# Designing a minibinder against an ATP-binding cassette domain

A phenylalanine on a surface loop is the landmark of this site, with two of the starting binder's helices gathered around it. The target is an ATP-binding cassette domain-containing protein from Actinomycetota, possibly just one domain of it, and the binder is a 79-residue helical miniprotein. Every structure and verdict on binding here comes from prediction, with nothing measured.

Target sequence: MPVTVAFSEVTFGYGGDPVLSAVDLTLSAGEFVVLAGPNGSGKSTLLRLCAGLLVPESGVVRVLDGSPREGAIRRRLGYVPQGLRAPGIVPVSVREVVGAGLVPARGLFRPLRDTDWTRVNGVLEAVGMSELAAECLFELSGGMQQRAMLARALVGEPEVILLDEPTTGIDQRFRPVIVDELRRRADRGATVVVVTHDPEDFHHVVDRIVVMGEGNLRELAHDEFHTAARMQ

Starting binder: MDIYEEIDEFDKLLKKIKDKNPEKIAAVRLALKYFFFKAIERGTEFDEEIEEAFEEFLEEAVKVLPELKEFLEKFRRRR

The two are predicted to dock like this:
Amino acid sequence: MPVTVAFSEVTFGYGGDPVLSAVDLTLSAGEFVVLAGPNGSGKSTLLRLCAGLLVPESGVVRVLDGSPREGAIRRRLGYVPQGLRAPGIVPVSVREVVGAGLVPARGLFRPLRDTDWTRVNGVLEAVGMSELAAECLFELSGGMQQRAMLARALVGEPEVILLDEPTTGIDQRFRPVIVDELRRRADRGATVVVVTHDPEDFHHVVDRIVVMGEGNLRELAHDEFHTAARMQ
Amino acid sequence: MDIYEEIDEFDKLLKKIKDKNPEKIAAVRLALKYFFFKAIERGTEFDEEIEEAFEEFLEEAVKVLPELKEFLEKFRRRR
């Protein structure tokens, strides 16, 4: 399986002590990977480096044979940050949110085709939001907003899927729906990376658990997976 | 500058434009929503980068809808 994410001696800090110190990590196509660890261990920082939102202070981050800072690479990524922090002043329907995820593939300022809208409807169904397609995004609960943001990230069929706490705040009834959809994406060849403080949600789908602490990474052996859930 | 207020004002402007090809307006509005969510992904800690990216977006939008030129010029002065 080809390597899709590679960190080579990556160091990053926010102007102070490093949050990541000379980190090495390789992830491959089709892998479902959980990044676990206490808050402040660098999980979200690692994810933002993969997404091209941060530049390492030293070392190299490669995603899909390139830099995640390049537009051509970014268009092949799906990224969902933890929660929305935007004001709800722009009226946007759930359908439009998800459709916006196809803009990079379709081309800026080109209308979406009927087949594109079929893809939007399919992803909305996959996350349990078909009946909410016409609703205004910012009038929905935080958990519903999170599911719509996930659908937006998935609609382009990204090769690398980067999720920061994707089940936090989602109604327990829908957590298995989301987790199963992410597993299906990995089964079709995507690299799925989930940052979570609750790895138990992913226990039945995860291929690799990487525990983060003190700026370093340790990959758990398969017989240690239940131990990761207790590290919270 | 509040980039989300700029985005909202631009969308309001797009709703007022009368063009013979409504699919063109809809495509520009969808691209704006794409940009809106890219801004959310970055967060406010990179406001200058987001503002630069929005200016580039507006430059491309003006090529498609020249009626938007005044908005771009005012945006540049507000930066």

That landmark is the target's Phe109. The binder's second helix runs from there past the target's Val103 to a hydrophobic patch bordered by Arg152, while its first helix meets the loop bearing Pro87. Each round mutates the binder and compares the result with the incumbent, the best design so far.

## Round 1

What happens if we change lysine 33 to tyrosine, isoleucine 40 to serine and glycine 43 to aspartate? The trio is predicted to improve binding and becomes the incumbent.

On the second helix, Lys33 gives up a salt bridge with the target's Glu96, but the tyrosine keeps contact with Glu96 and Val92 and adds Val90. A ring plausibly covers these valines better. Ser40 retains the target's Ala86 and releases Leu84, which the binder's Phe37 picks up. Loop position 43 has no steady partner before or after. We cannot credit any one mutation.

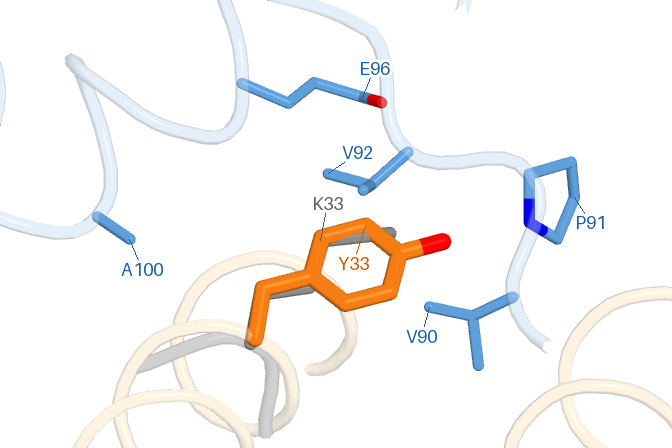
Lysine 33 to tyrosine near the target's Val90, Val92 and Glu96, with the old side chain gray, the new one orange and target residues blue. Dashes in these pictures mark polar contacts in a single prediction; the discussion ignores those that don't recur across predictions.

## Round 2

How does the design take tyrosine 34 to arginine, with glutamate 45 to aspartate? It underperforms badly in silico, so the incumbent stays.

Tyr34 lies against the target's Val103 and Pro104. Arginine leaves Pro104 and hydrogen-bonds to the backbone of Leu108 and Arg110. The pose shifts, and the binder's first helix loses Ala86, Pro87 and Ile89, a price the new bonds may not repay. Loop position 45 makes no lasting contact either way, making arginine the likelier, though unproven, cause.

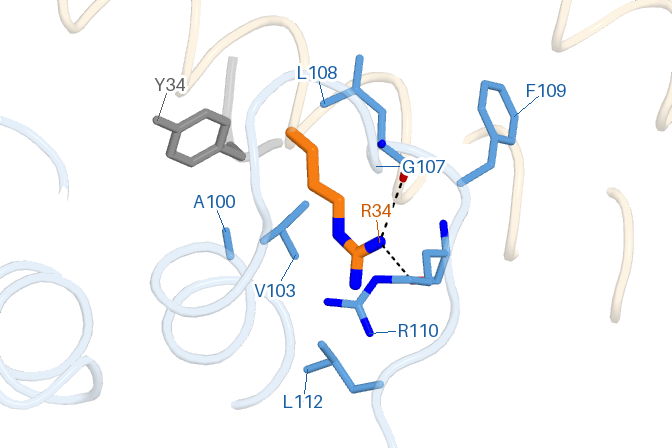
Tyrosine 34 to arginine beside the target's Val103, Leu108 and Arg110.

## Round 3

And tyrosine 34 to aspartate, alone? This mutation is predicted to stabilize the complex, and we carry it forward.

Asp34 preserves the contacts with the target's Val103 and Pro104 and also meets Ala100. A shorter side chain may let the helix settle more snugly, and a negative charge may suit the neighborhood of the target's Arg152, although no salt bridge appears.

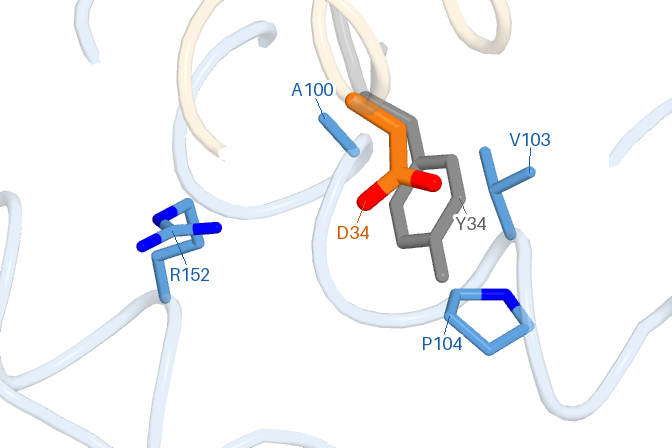
Tyrosine 34 to aspartate among the target's Ala100, Val103, Pro104 and Arg152.

## Round 4

What about phenylalanine 37 to glutamate? It is predicted to impair binding severely and is discarded.

Phe37, on the second helix, nestles among the target's Leu84, Val92, Val97, Leu137, Met149 and Arg152. With glutamate, the binder cannot be placed reliably at all. Stripping water from a charge in such oily surroundings probably costs more than the nearby arginine can return.

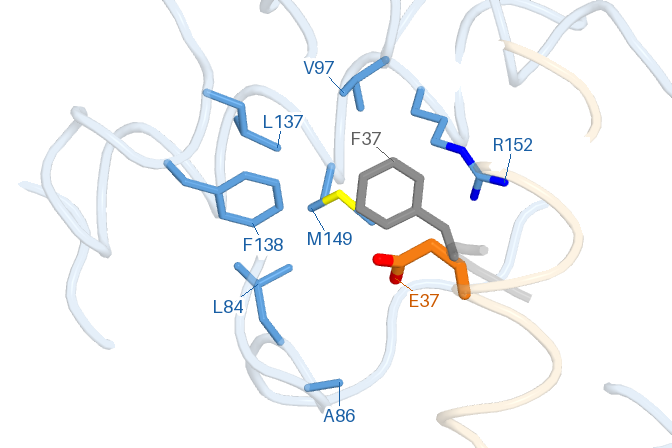
Phenylalanine 37 to glutamate, with the target's Leu84, Val97, Leu137, Met149 and Arg152.

## Round 5

What does phenylalanine 36 to methionine do next door? The swap is predicted to be neutral, and Phe36 remains.

The ring touches the target's Ala86, Val90 and Phe138; methionine keeps only Val90. Meanwhile the binder's Tyr4 regains Ala86. A flexible hydrophobic chain seems sufficient here, so lost contacts need not mean weaker predicted binding.

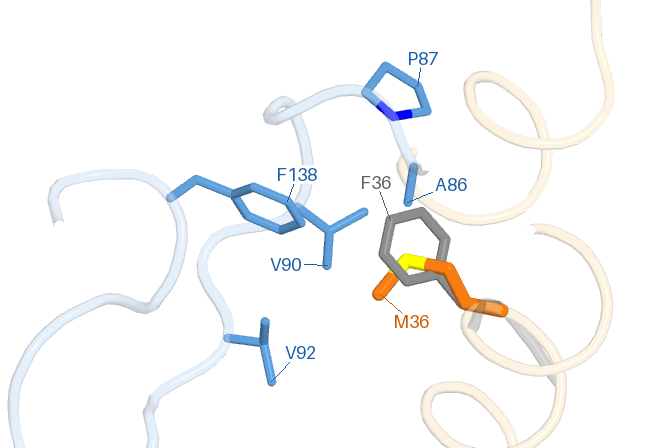
Phenylalanine 36 to methionine near the target's Ala86, Val90 and Phe138.

## Round 6

On the first helix, what follows from tyrosine 4 to phenylalanine plus aspartate 8 to alanine? Together they are predicted to boost binding, giving a new incumbent.

Position 4 still rests on the target's Pro87 and position 8 on Ile89, while the binder's Phe36 now reaches Pro87 too. Removing a hydroxyl and a charge may suit this nonpolar loop, and alanine favors a helix, but their shares are unresolved.

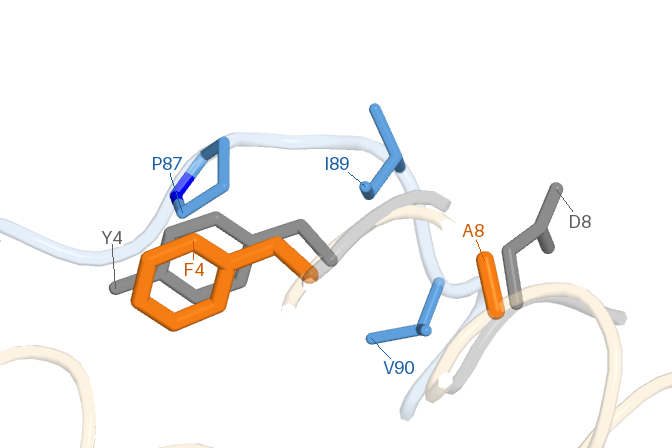
Tyrosine 4 to phenylalanine and aspartate 8 to alanine opposite the target's Pro87 and Ile89.

## Round 7

Does valine 28 to methionine matter? It is predicted to leave binding essentially unchanged, so valine stays.

From the second helix, either side chain leans on the target's Phe109. The longer one finds no new partner, suggesting that valine already supplies enough hydrophobic surface.

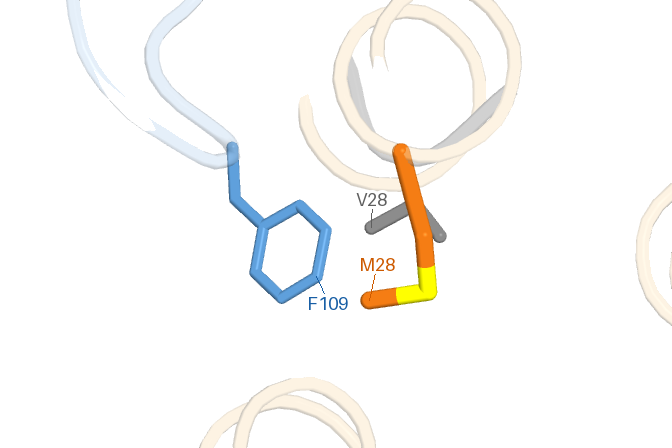
Valine 28 to methionine beside the target's Phe109.

## Round 8

Now take glutamate 60 to glutamine: what is the effect? The variant performs about as well as the incumbent in silico and is not adopted.

Both residues lie along the target's Leu108 and Phe109 from the third helix. Those partners are uncharged, which may explain why the negative charge is dispensable.

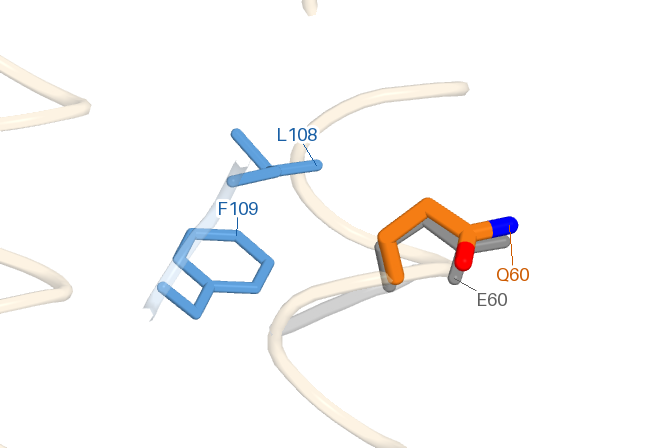
Glutamate 60 to glutamine next to the target's Leu108 and Phe109.

## Round 9

Where do phenylalanine 4 to tyrosine and glutamate 23 to lysine leave us? The pair is predicted to be neutral, and the incumbent holds.

Either ring meets the target's Pro87, and either charge at position 23, early in the second helix, meets Pro111. This hints that Ala8 mattered more in round 6, though the present mutations could be canceling each other.

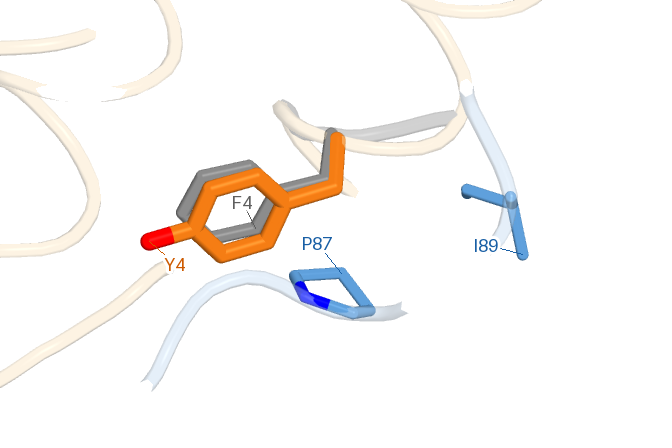
Phenylalanine 4 to tyrosine near the target's Pro87 and Ile89.

## Round 10

What comes of aspartate 11 to methionine with lysine 38 to phenylalanine? They are predicted to diminish binding, and neither is kept.

Both sit at the fringe. On the first helix, Asp11 grazes the target's Val90 and Pro91, and methionine only Pro91. On the second, position 38 trades a faint touch of Pro104 for one of Arg74. The binder's Phe36 loses Pro87, and Ala86 passes from Phe37 to Phe4. Perhaps the new hydrophobic groups bury too little to offset this disturbance.

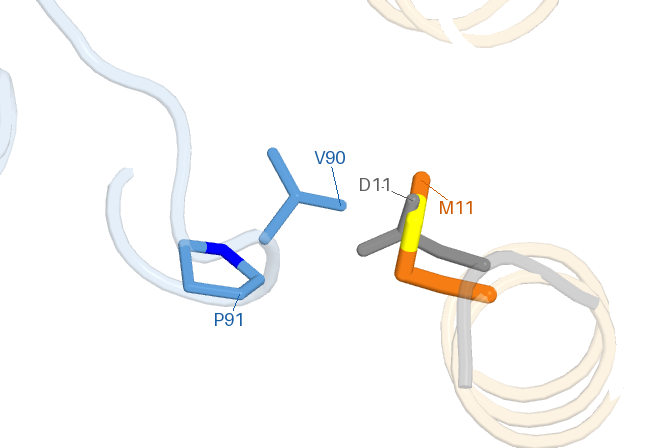
Aspartate 11 to methionine by the target's Val90 and Pro91.

## Round 11

What if we mutate tyrosine 33 to glycine? This is predicted to destabilize the complex greatly, so tyrosine is retained.

The ring's contacts with the target's Val90, Val92 and Glu96 vanish, and glycine merely brushes Ala100. The binder's Arg29 gains a hydrogen bond to the backbone of Pro91, apparently poor compensation. Glycine probably both leaves a gap and loosens the helix.

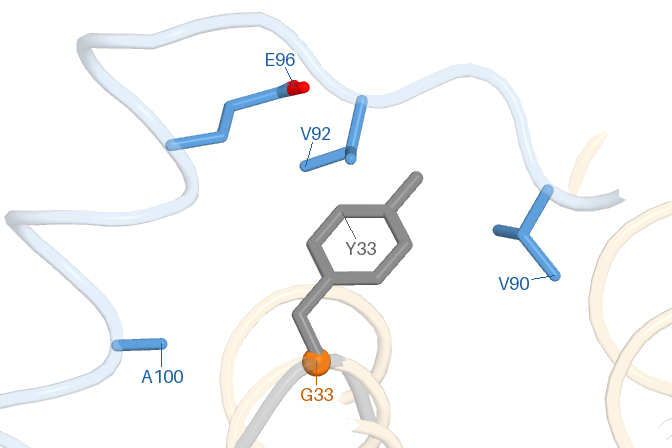
Tyrosine 33 to glycine, with the target's Val90, Val92, Glu96 and Ala100.

## Round 12

How do phenylalanine 37 to tryptophan and glutamate 60 to tyrosine fare? The combination is predicted to be strongly deleterious and is dropped.

Trp37 keeps most of phenylalanine's partners, exchanging the target's Ala86 for Phe138. Tyr60 holds Phe109 but loses Leu108, as does the binder's Phe57, and Phe36 loses Pro87. Extra bulk may pry the surfaces apart, but either mutation could be responsible.

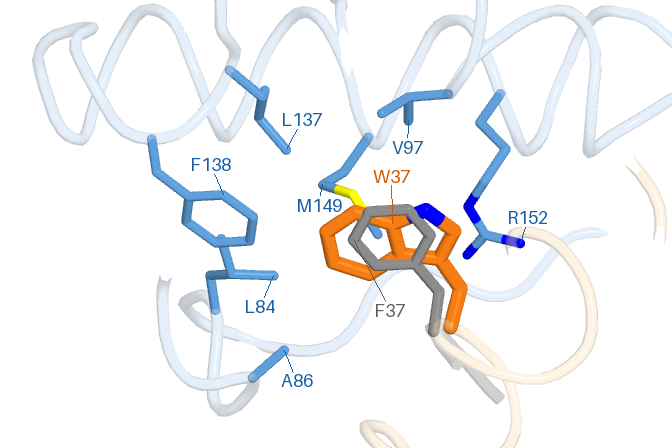
Phenylalanine 37 to tryptophan among the target's Leu84, Val97, Leu137, Phe138, Met149 and Arg152.

## Round 13

What results from glutamate 41 to leucine and aspartate 43 to proline? They are predicted to make little difference to binding, and the incumbent continues.

At the end of the second helix, Leu41 forfeits a salt bridge with the target's Arg152, keeps Tyr79 and adds Pro81. Pro43 only skims Arg85, much as aspartate does, while the binder's Phe4 and Phe36 shift along the Pro87 loop. New packing may balance the lost ion pair.

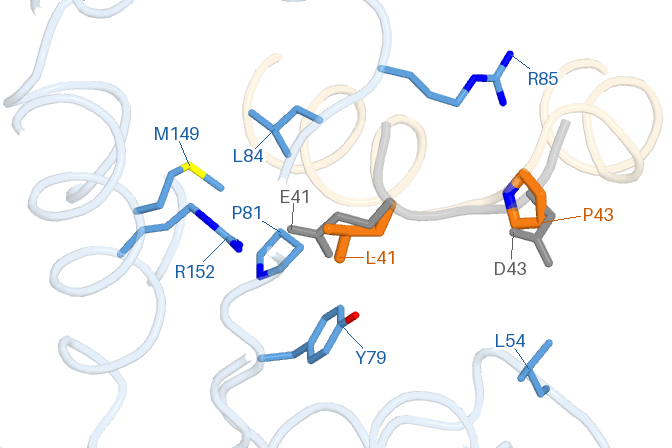
Glutamate 41 to leucine and aspartate 43 to proline near the target's Tyr79, Pro81, Arg85 and Arg152.

## Round 14

What is the verdict on alanine 27 to leucine? It underperforms in silico, leaving alanine in place.

Both residues meet the target's Phe109, Arg110 and Pro111 from the second helix, but with leucine the binder's Glu23 loses Pro111. A methyl group seems to fill the space already, so more bulk may push the loop away.

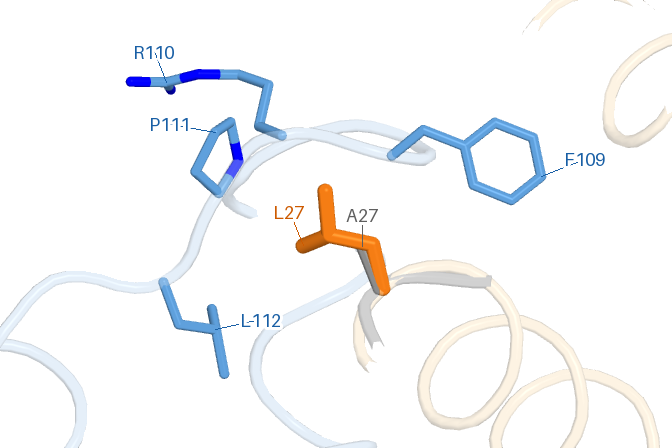
Alanine 27 to leucine against the target's Phe109, Arg110 and Pro111.

## Round 15

How about glutamate 60 to aspartate? Shortening the side chain is predicted to be neutral, so glutamate remains.

Asp60 still touches the target's Leu108 and Phe109. Taken with round 8, this suggests that neither exact length nor charge is critical among these modest polar residues.

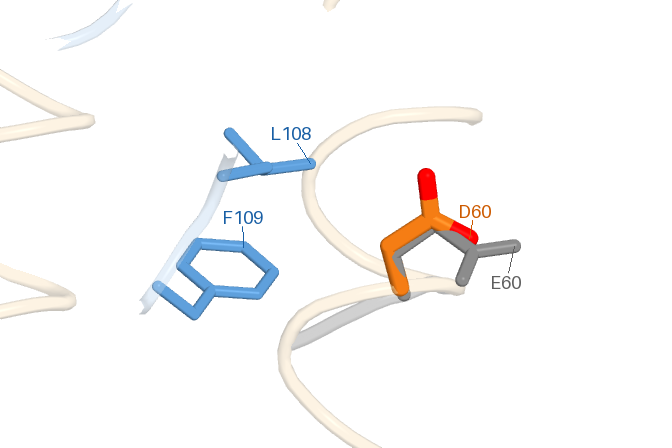
Glutamate 60 to aspartate alongside the target's Leu108 and Phe109.

## What the target wants

The best design is the incumbent from round 6, carrying Phe4, Ala8, Tyr33, Asp34, Ser40 and Asp43. It far outperforms the starting binder in silico, with a confidently predicted interface.

Final binder: MDIFEEIAEFDKLLKKIKDKNPEKIAAVRLALYDFFFKASERDTEFDEEIEEAFEEFLEEAVKVLPELKEFLEKFRRRR

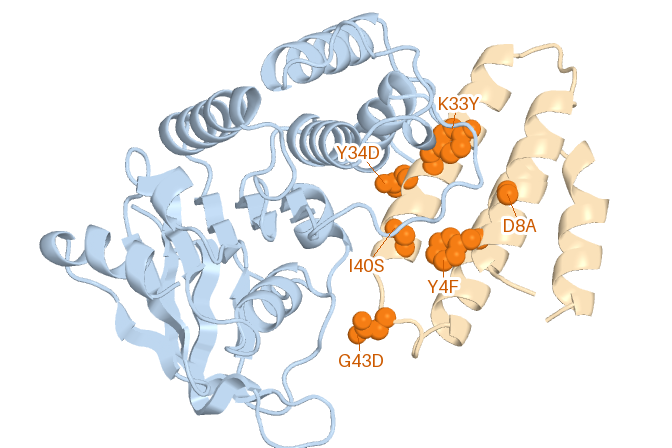
The final complex, with the target pale blue, the binder pale orange and side chains that differ from the start as orange spheres.

The predictions favor an interface carried by the binder's second helix, with Phe37 in the hydrophobic patch beside the target's Arg152 and Tyr33 over the target's Val90 and Val92. They prefer small residues at binder position 27, where alanine meets the Phe109 loop, and at 34, where aspartate faces Val103 and Pro104. Nonpolar Phe4 and Ala8 suit the target's Pro87 and Ile89. The binder's Leu30, Ala31, Phe57 and Ala61 add hydrophobic contact but remain untested. Positions 28 and 36 tolerate methionine, and 60 accepts glutamine or aspartate.

The predictions argue against glutamate at binder position 37, glycine at 33 and leucine at 27. Less certainly, because these come with other mutations, they disfavor arginine at 34, larger rings at 37 or 60, and hydrophobic residues at fringe positions 11 and 38.